Target, the transcription elongation factor GreA from Betaproteobacteria: MEGKLSAAQIIDPTQLDAGGKVVFGATVDLEDENSGDAVTYQIVGEDEADLKQGLINVSSPIARALIGKEEGDTAEVQAPGGVRRYEVVAVRYI

Starting binder, a nanobody (VHH): QVQLVESGGGLVQAGGSLRLSCTASGYTSSLYRRAWYRQAPGKERELVAAITRSGFTVYADSVKGRFTISRDNTKNTVSLQMDSLKPEDTAVYYCNARSYSYATGRIEDFWGQGTQVTVSS

Predicted complex (target, then binder):
């Protein structure tokens, strides 16, 4: 038995103060800069993902583009119709 | 709360120009997207132009090359320069601003009362 299993890191979004940055567990309010359409996603693990409920996999292209961003930043995601540009409108940890 | 006041509408001949202005007052620090919409009689309200916090601009295809949106953050004013006006540009033009409220967790839209633009042939 290796000691690497002695503690698991559990991130509770309600207890995380990431200084306004998008991290795992964050809820992010986005706006498509071209259409003005708003969408809200929470970044979750693969087993929790459910796009209809706004839960995106942390490994997905859009989640990877959002990690590290702050309110006011632009996130660009490659999509079949070209690059989608989102403004990060708000970052919440709930 | 945010109040938006439009100005600059009126009657102009085809080929002419108008400059619309929209000044925001109240709690304006949370405004992140400013836009102009228009609504002609019998038609749905449509986006004309928008400008984001980062300065990215969007235009309806029907106005590209003729209209220019700009902003002056020191005066909390967004302007729409409308050149080469056509009769089909006739509409009520509405100023729009969006903000986010962390208290409510909601995106809020604010609208001006509208200003009439009439382009005669």

The site lay mainly on strands of GreA. It combined an acidic stretch (D29, E31, D32 and the loop residue E33) with a segment running from R85 to R92, which included E87 and the nonpolar V89 and A90. N34 and E71 contributed from loops. All structures and binding outcomes described here were computed, and none was measured in an experiment. Residues are numbered sequentially along each chain, rather than by an antibody scheme.

The starting nanobody used all three of its binding loops. Y32 and R33 of CDR1 met target E31. In CDR2, T52, F56 and V58 lay along the target's E33–N34 loop, while R53 formed salt bridges with E71 and E87. CDR3 supplied R98, Y100 and Y102. At each step, a script made one or more swaps in the incumbent, the best binder so far, and the variant was compared with it.

## Step 1: R98Y

R98Y, in CDR3, ranked far worse than the starting design. The arginine had formed a salt bridge with target E31 and a hydrogen bond to the backbone of G36, whereas the tyrosine variant could not be placed reliably on GreA. A neutral ring probably made a poor substitute for a flexible, positive side chain beside this carboxylate.

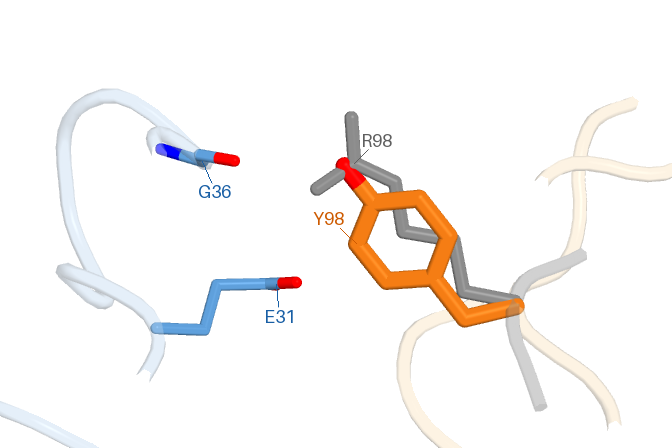
R98Y is superposed on the earlier pose, with the old side chain in gray, the new one in orange and target E31 and G36 in blue. Dashes in these pictures mark polar contacts in a single prediction; the text follows the consensus of the predictions, so the two can differ.

## Step 2: Y102D

The CDR3 swap Y102D was predicted to be deleterious. Tyrosine had rested against target A90 and R92 and made hydrogen bonds to E71 and the V91 backbone. With aspartate, the binding geometry became uncertain. The shorter side chain presumably could not span these partners, and its negative charge may have been unwelcome near E71.

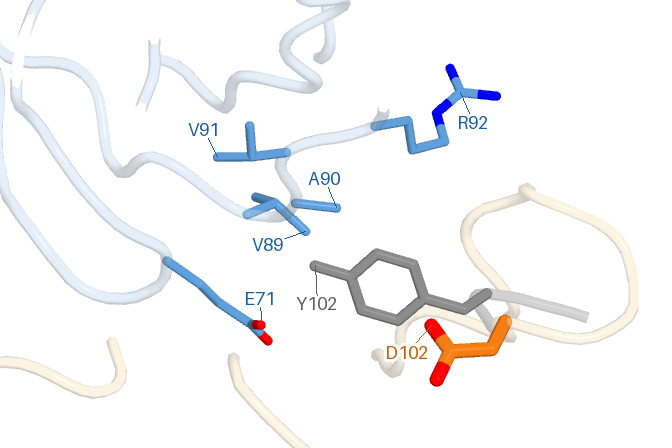
Y102D is shown with target E71, A90, V91 and R92.

## Step 3: Y32V and V58P

With Y32V in CDR1 and V58P in CDR2, the modelled interface deteriorated sharply. Binder Y32 had covered target E31 and V89 and hydrogen-bonded to E31, while V58 had touched N34. No dependable arrangement emerged for the variant. Either the loss of the ring or proline's constraint on the backbone could have been responsible.

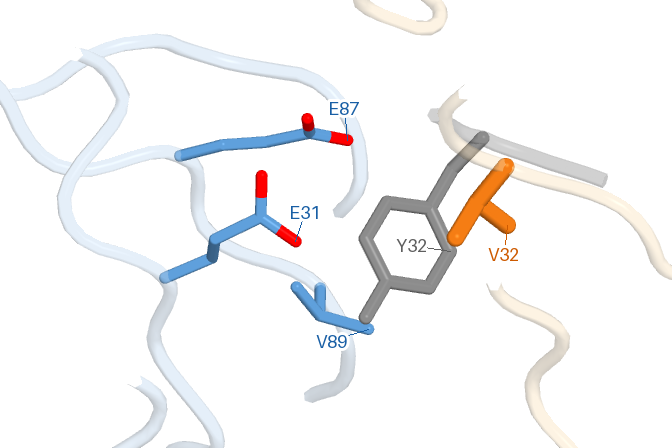
Y32V is shown with target E31, E87 and V89.

## Step 4: V58Y

V58Y was markedly inferior by the score. A small side chain against target N34 had given way to a large aromatic one, and the complex was no longer modelled with confidence. Crowding of the target loop was a plausible cause.

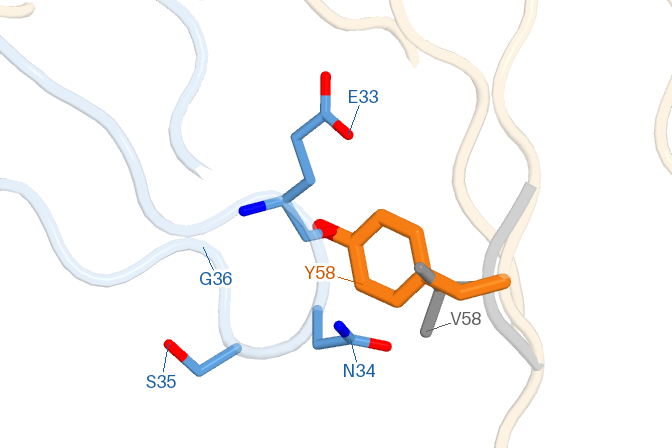
V58Y is overlaid on the earlier pose beside target E33, N34, S35 and G36.

## Step 5: V58I

V58I also ranked far worse. Isoleucine retained valine's branching and nonpolar character and added just one carbon, yet the variant's placement was again unreliable. Space beside target N34 may have been tight, although that contact hardly explained so large an effect.

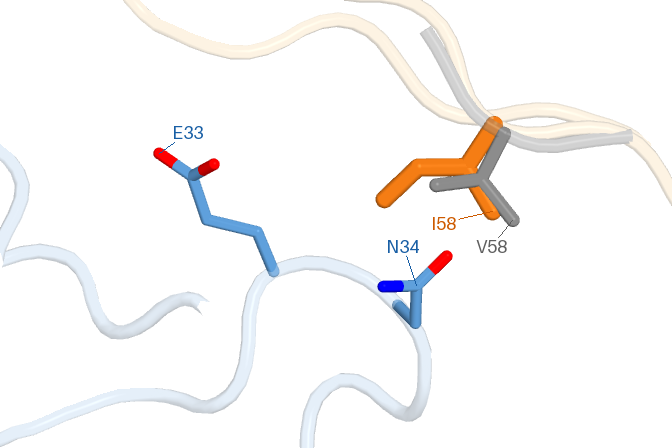
V58I is set into the earlier pose next to target E33 and N34.

## Step 6: Y100K

Y100K, in CDR3, was predicted to be strongly deleterious. The tyrosine had lain across target D29, V89 and A90, with hydrogen bonds to D29 and R92. Lysine might in principle have paired with D29, but no credible binding mode resulted. A slender, charged chain probably covered V89 and A90 poorly, and R92 may have repelled it.

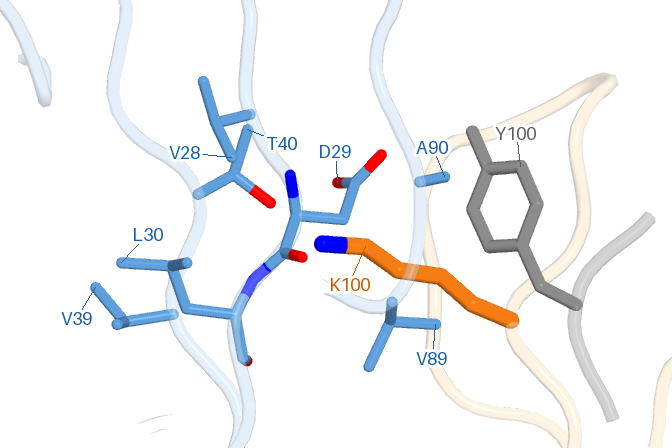
Y100K is superposed on the earlier pose among target residues including D29, V89 and A90.

## Step 7: Y32V and Y102I

Combining Y32V with Y102I made the modelled interface deteriorate severely. The binder lost one aromatic ring from target E31 and V89 and another from A90 and R92, and its position became doubtful. Neither aliphatic replacement could supply tyrosine's side-chain hydrogen bonds, but the two effects could not be separated.

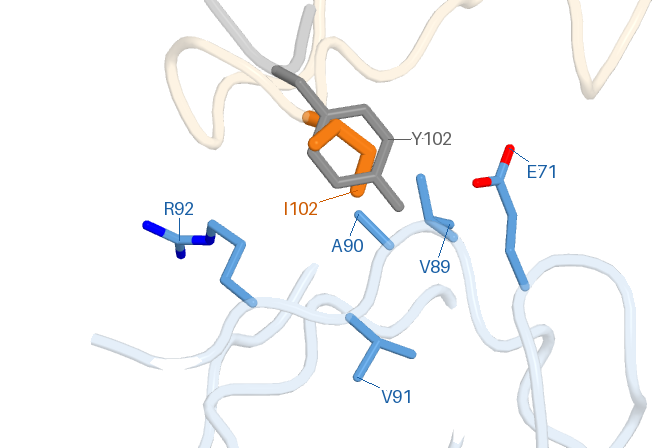
Y102I is placed in the earlier pose near target E71, A90, V91 and R92.

## Step 8: Y100F

Y100F ranked far better, and this variant became the incumbent. Removing the hydroxyl ended the hydrogen bonds to target D29 and R92, but the ring kept its contacts with D29, V89 and A90 and now also lay against R92. The ring therefore seemed to be the useful part. The hydroxyl may have hindered its seating, or cost more to strip of water than its bonds repaid.

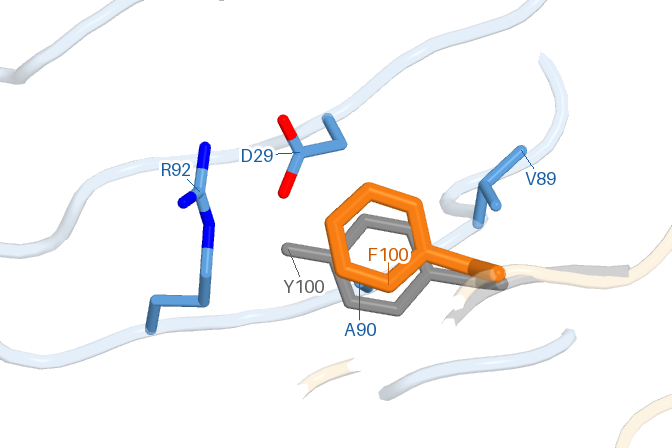
Y100F is shown with target D29, V89, A90 and R92.

## Step 9: F56P

Against the new incumbent, the CDR2 swap F56P was far inferior by the score. Phenylalanine had leaned on target E33, N34 and R85, and without it the model gave no trustworthy complex. Proline offered much less surface and may also have distorted the binder loop.

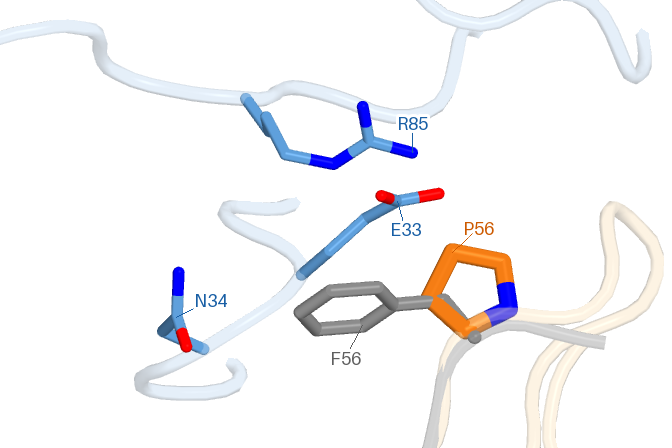
F56P is overlaid on the earlier pose beside target E33, N34 and R85.

## Step 10: T57P

T57P, also in CDR2, ranked worse. Neither threonine nor proline made persistent contact with GreA, so the contacts offered no explanation. An indirect effect was possible, since proline restricts the backbone and this position sat between binder F56 and V58.

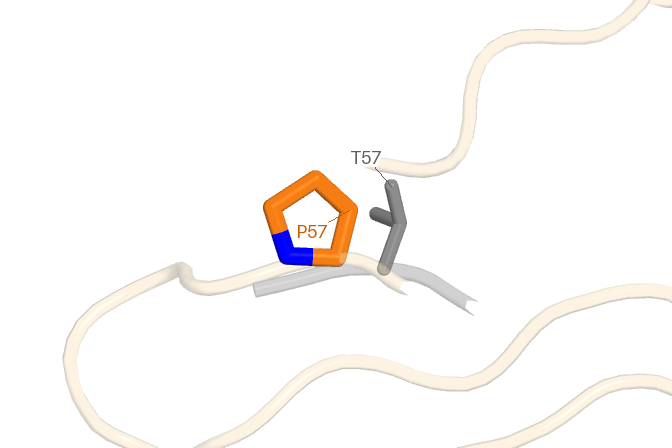
T57P is shown with no target residue close enough to be drawn.

## Step 11: T52I and F56Y

The CDR2 pair T52I and F56Y was predicted to be highly deleterious. Binder T52 had touched target E33, and F56 had met E33, N34 and R85. Enlarging both left the binding mode unresolved. Added bulk around E33 may have been at fault, but this step alone could not implicate either swap.

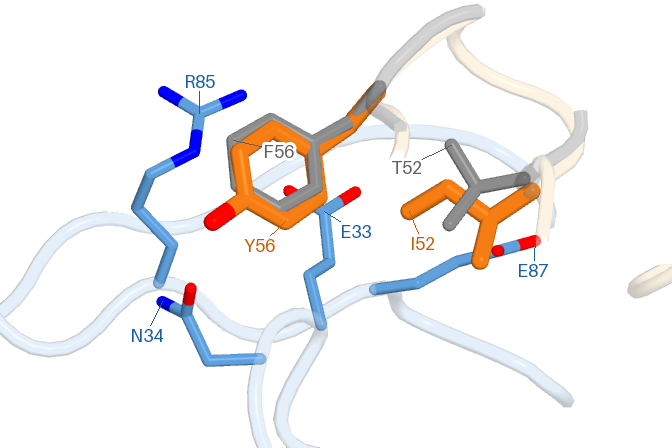
T52I and F56Y are superposed on the earlier pose near target E33, N34, R85 and E87.

## Step 12: F100M

The modelled interface deteriorated greatly with F100M. The ring had spanned target D29, V89, A90 and R92, whereas the methionine variant found no convincing placement. Nonpolar character alone appeared insufficient here, perhaps because a flexible chain could not reproduce a broad, flat face.

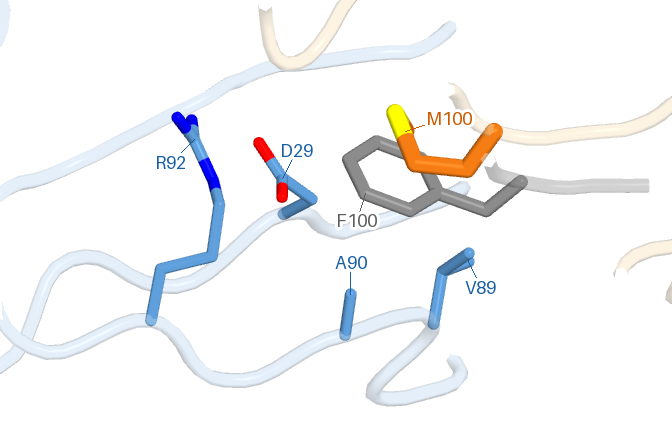
F100M is shown with target D29, V89, A90 and R92.

## Step 13: Y32F and F56Y

Y32F together with F56Y was superior by the score, and both swaps were carried forward. Binder F32 gave up the hydrogen bond to target E31 but stayed against E31, E87 and V89. Y56 preserved the contacts with E33, N34 and R85 and added a hydrogen bond to N34. Elsewhere, binder R33 gained a hydrogen bond to the E33 backbone, and R53 lost its packing against E87.

Neither swap could be credited alone. The tolerance of Y56 here did, however, point toward T52I, or its combination with F56Y, as the difficulty in step 11.

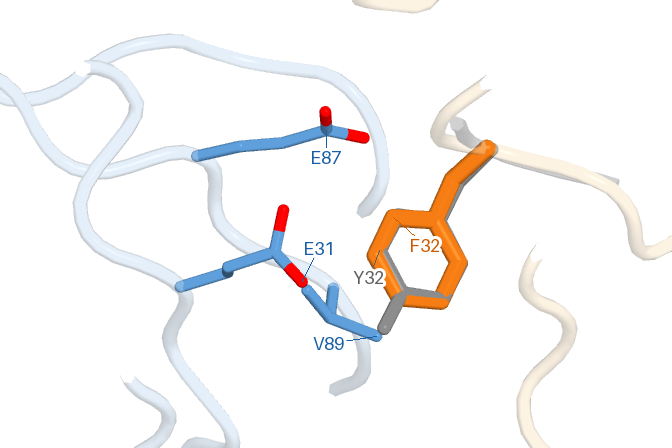
Y32F is shown with target E31, E87 and V89.

## Step 14: F32W and R98S

F32W with R98S ranked far worse, and the complex could not be modelled reliably. Serine could not replace the arginine's salt bridge to target E31 and was probably too short to reach the G36 backbone. Tryptophan may also have been too large for the surface of E31, E87 and V89. The result agreed with step 1 on the value of binder R98, without isolating it.

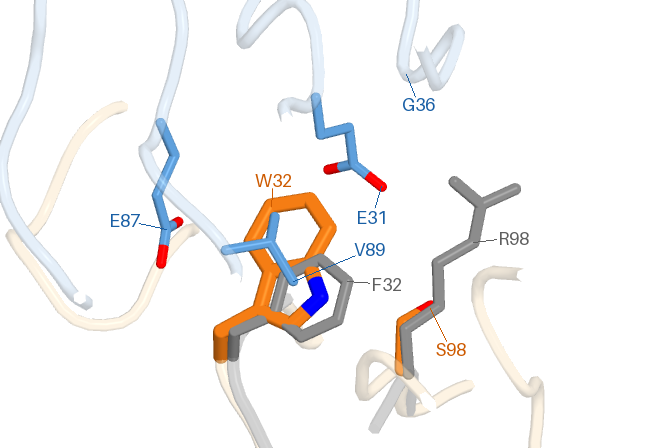
F32W and R98S are set into the earlier pose near target E31, G36, E87 and V89.

## Step 15: T52V

T52V was predicted to be neutral and was not retained. Valine, similar in shape to threonine, kept the contact with target E33, while binder R53 regained its packing against E87. The threonine hydroxyl thus appeared to contribute little.

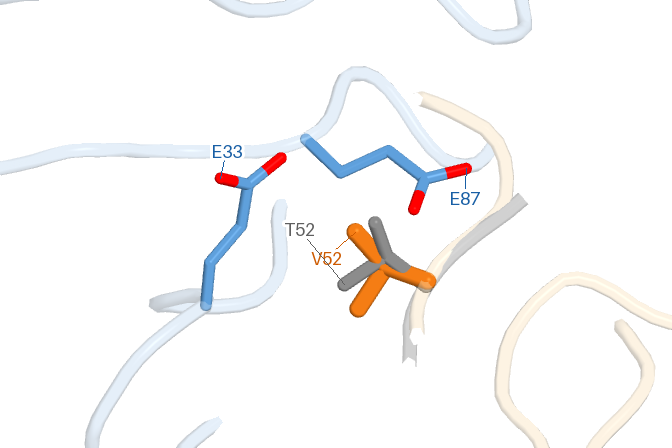
T52V is shown with target E33 and E87.

## Step 16: T52R

With T52R the modelled interface improved, giving a new incumbent. Where threonine had touched only target E33, arginine lay against both E31 and E33, formed salt bridges with E31 and E87, and hydrogen-bonded to the D32 backbone. Binder R53 also came against G72. In exchange, binder R33 lost its salt bridge to E31 and its bond to the E33 backbone. The long, positive side chain seemed to serve this acidic cluster better, partly by taking over from R33.

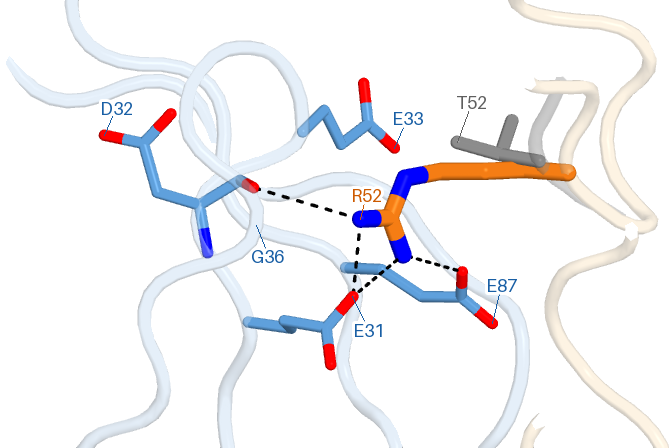
T52R is shown with target E31, D32, E33, G36 and E87.

## Step 17: F100L

F100L was much inferior by the score. Leucine still touched target V89 and A90 but no longer reached D29 or R92. Other contacts loosened too: binder R52 lost packing against E31, R53 against E71 and Y102 against A90, although R52 gained some against E87. As with methionine, an aliphatic chain seemed unable to replace the ring, which may have helped seat the wider interface.

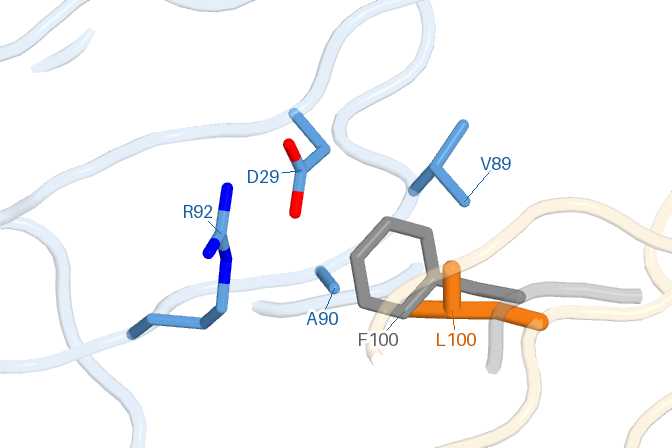
F100L is shown with target D29, V89, A90 and R92.

## Step 18: S54N

The CDR2 swap S54N ranked about level with the incumbent, which was kept. Serine had only grazed target E33 and T74, whereas asparagine hydrogen-bonded to both. The new bonds brought no clear predicted benefit, possibly because they merely replaced bonds to water.

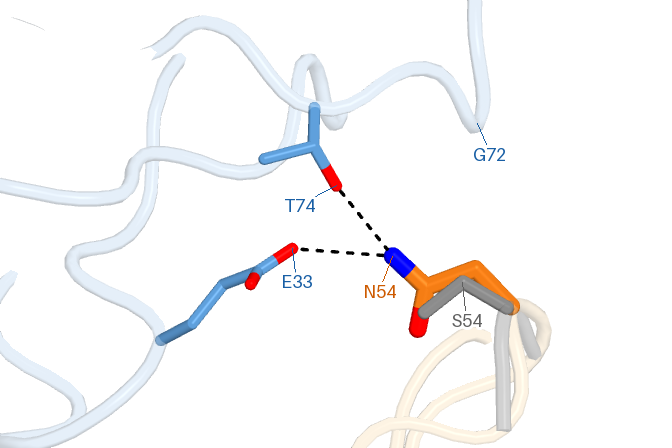
S54N is shown with target E33, G72 and T74.

## Step 19: R52N

R52N was predicted to be strongly deleterious. Asparagine made a hydrogen bond to target E33 but surrendered the arginine's packing, its salt bridges to E31 and E87 and its bond to the D32 backbone. Binder R53 gained a hydrogen bond to the V88 backbone and lost contact with G72. Polarity apparently could not stand in for reach and positive charge.

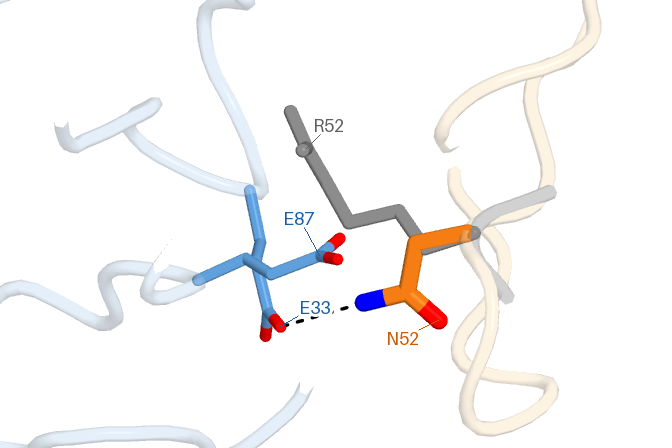
R52N is shown beside target E33 and E87, with the earlier binder superposed on the new pose.

## The final design and the preferences of the site

The best design overall came from step 16 and carried Y32F, T52R, F56Y and Y100F. It ranked far better than the starting nanobody, and its interface was predicted with confidence.

Final binder: QVQLVESGGGLVQAGGSLRLSCTASGYTSSLFRRAWYRQAPGKERELVAAIRRSGYTVYADSVKGRFTISRDNTKNTVSLQMDSLKPEDTAVYYCNARSFSYATGRIEDFWGQGTQVTVSS

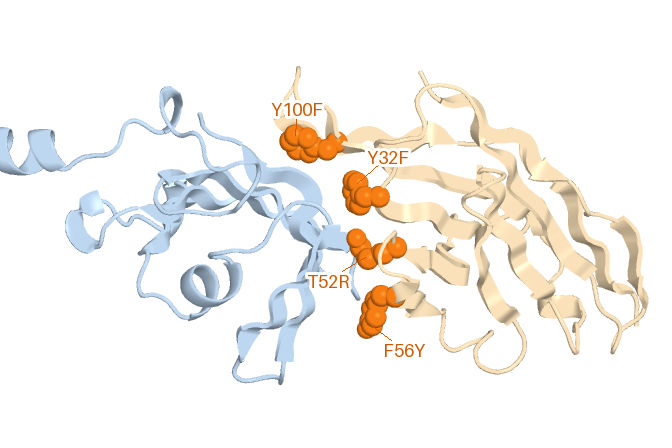
The final complex is shown with GreA in pale blue, the binder in pale orange and the side chains that differ from the start as orange spheres.

The predictions favored long, positive side chains facing the target's glutamates. Binder R52 bridged E31 and E87, R98 engaged E31 and the G36 backbone, and R53, which was never varied, paired with E71 and E87. Binder I107, also unvaried, added packing against E31.

Aromatic rings carried most of the remaining interface. The clearest preference was for phenylalanine at binder position 100, across target D29, V89, A90 and R92, where it outranked tyrosine and where lysine, methionine and leucine all fared badly. Tyrosine suited position 102, between target E71 and R92. F32 over target V89 and Y56 beside N34 were favored as a pair.

The predictions argued against removing these rings, trading R52 or R98 for neutral residues, placing aspartate at 102, enlarging V58, or putting proline at 56 or 57. Extra hydrogen bonds did not in themselves raise a design's rank. The modelled site chiefly rewarded flat rings on its nonpolar surfaces and arginines long enough to reach its carboxylates.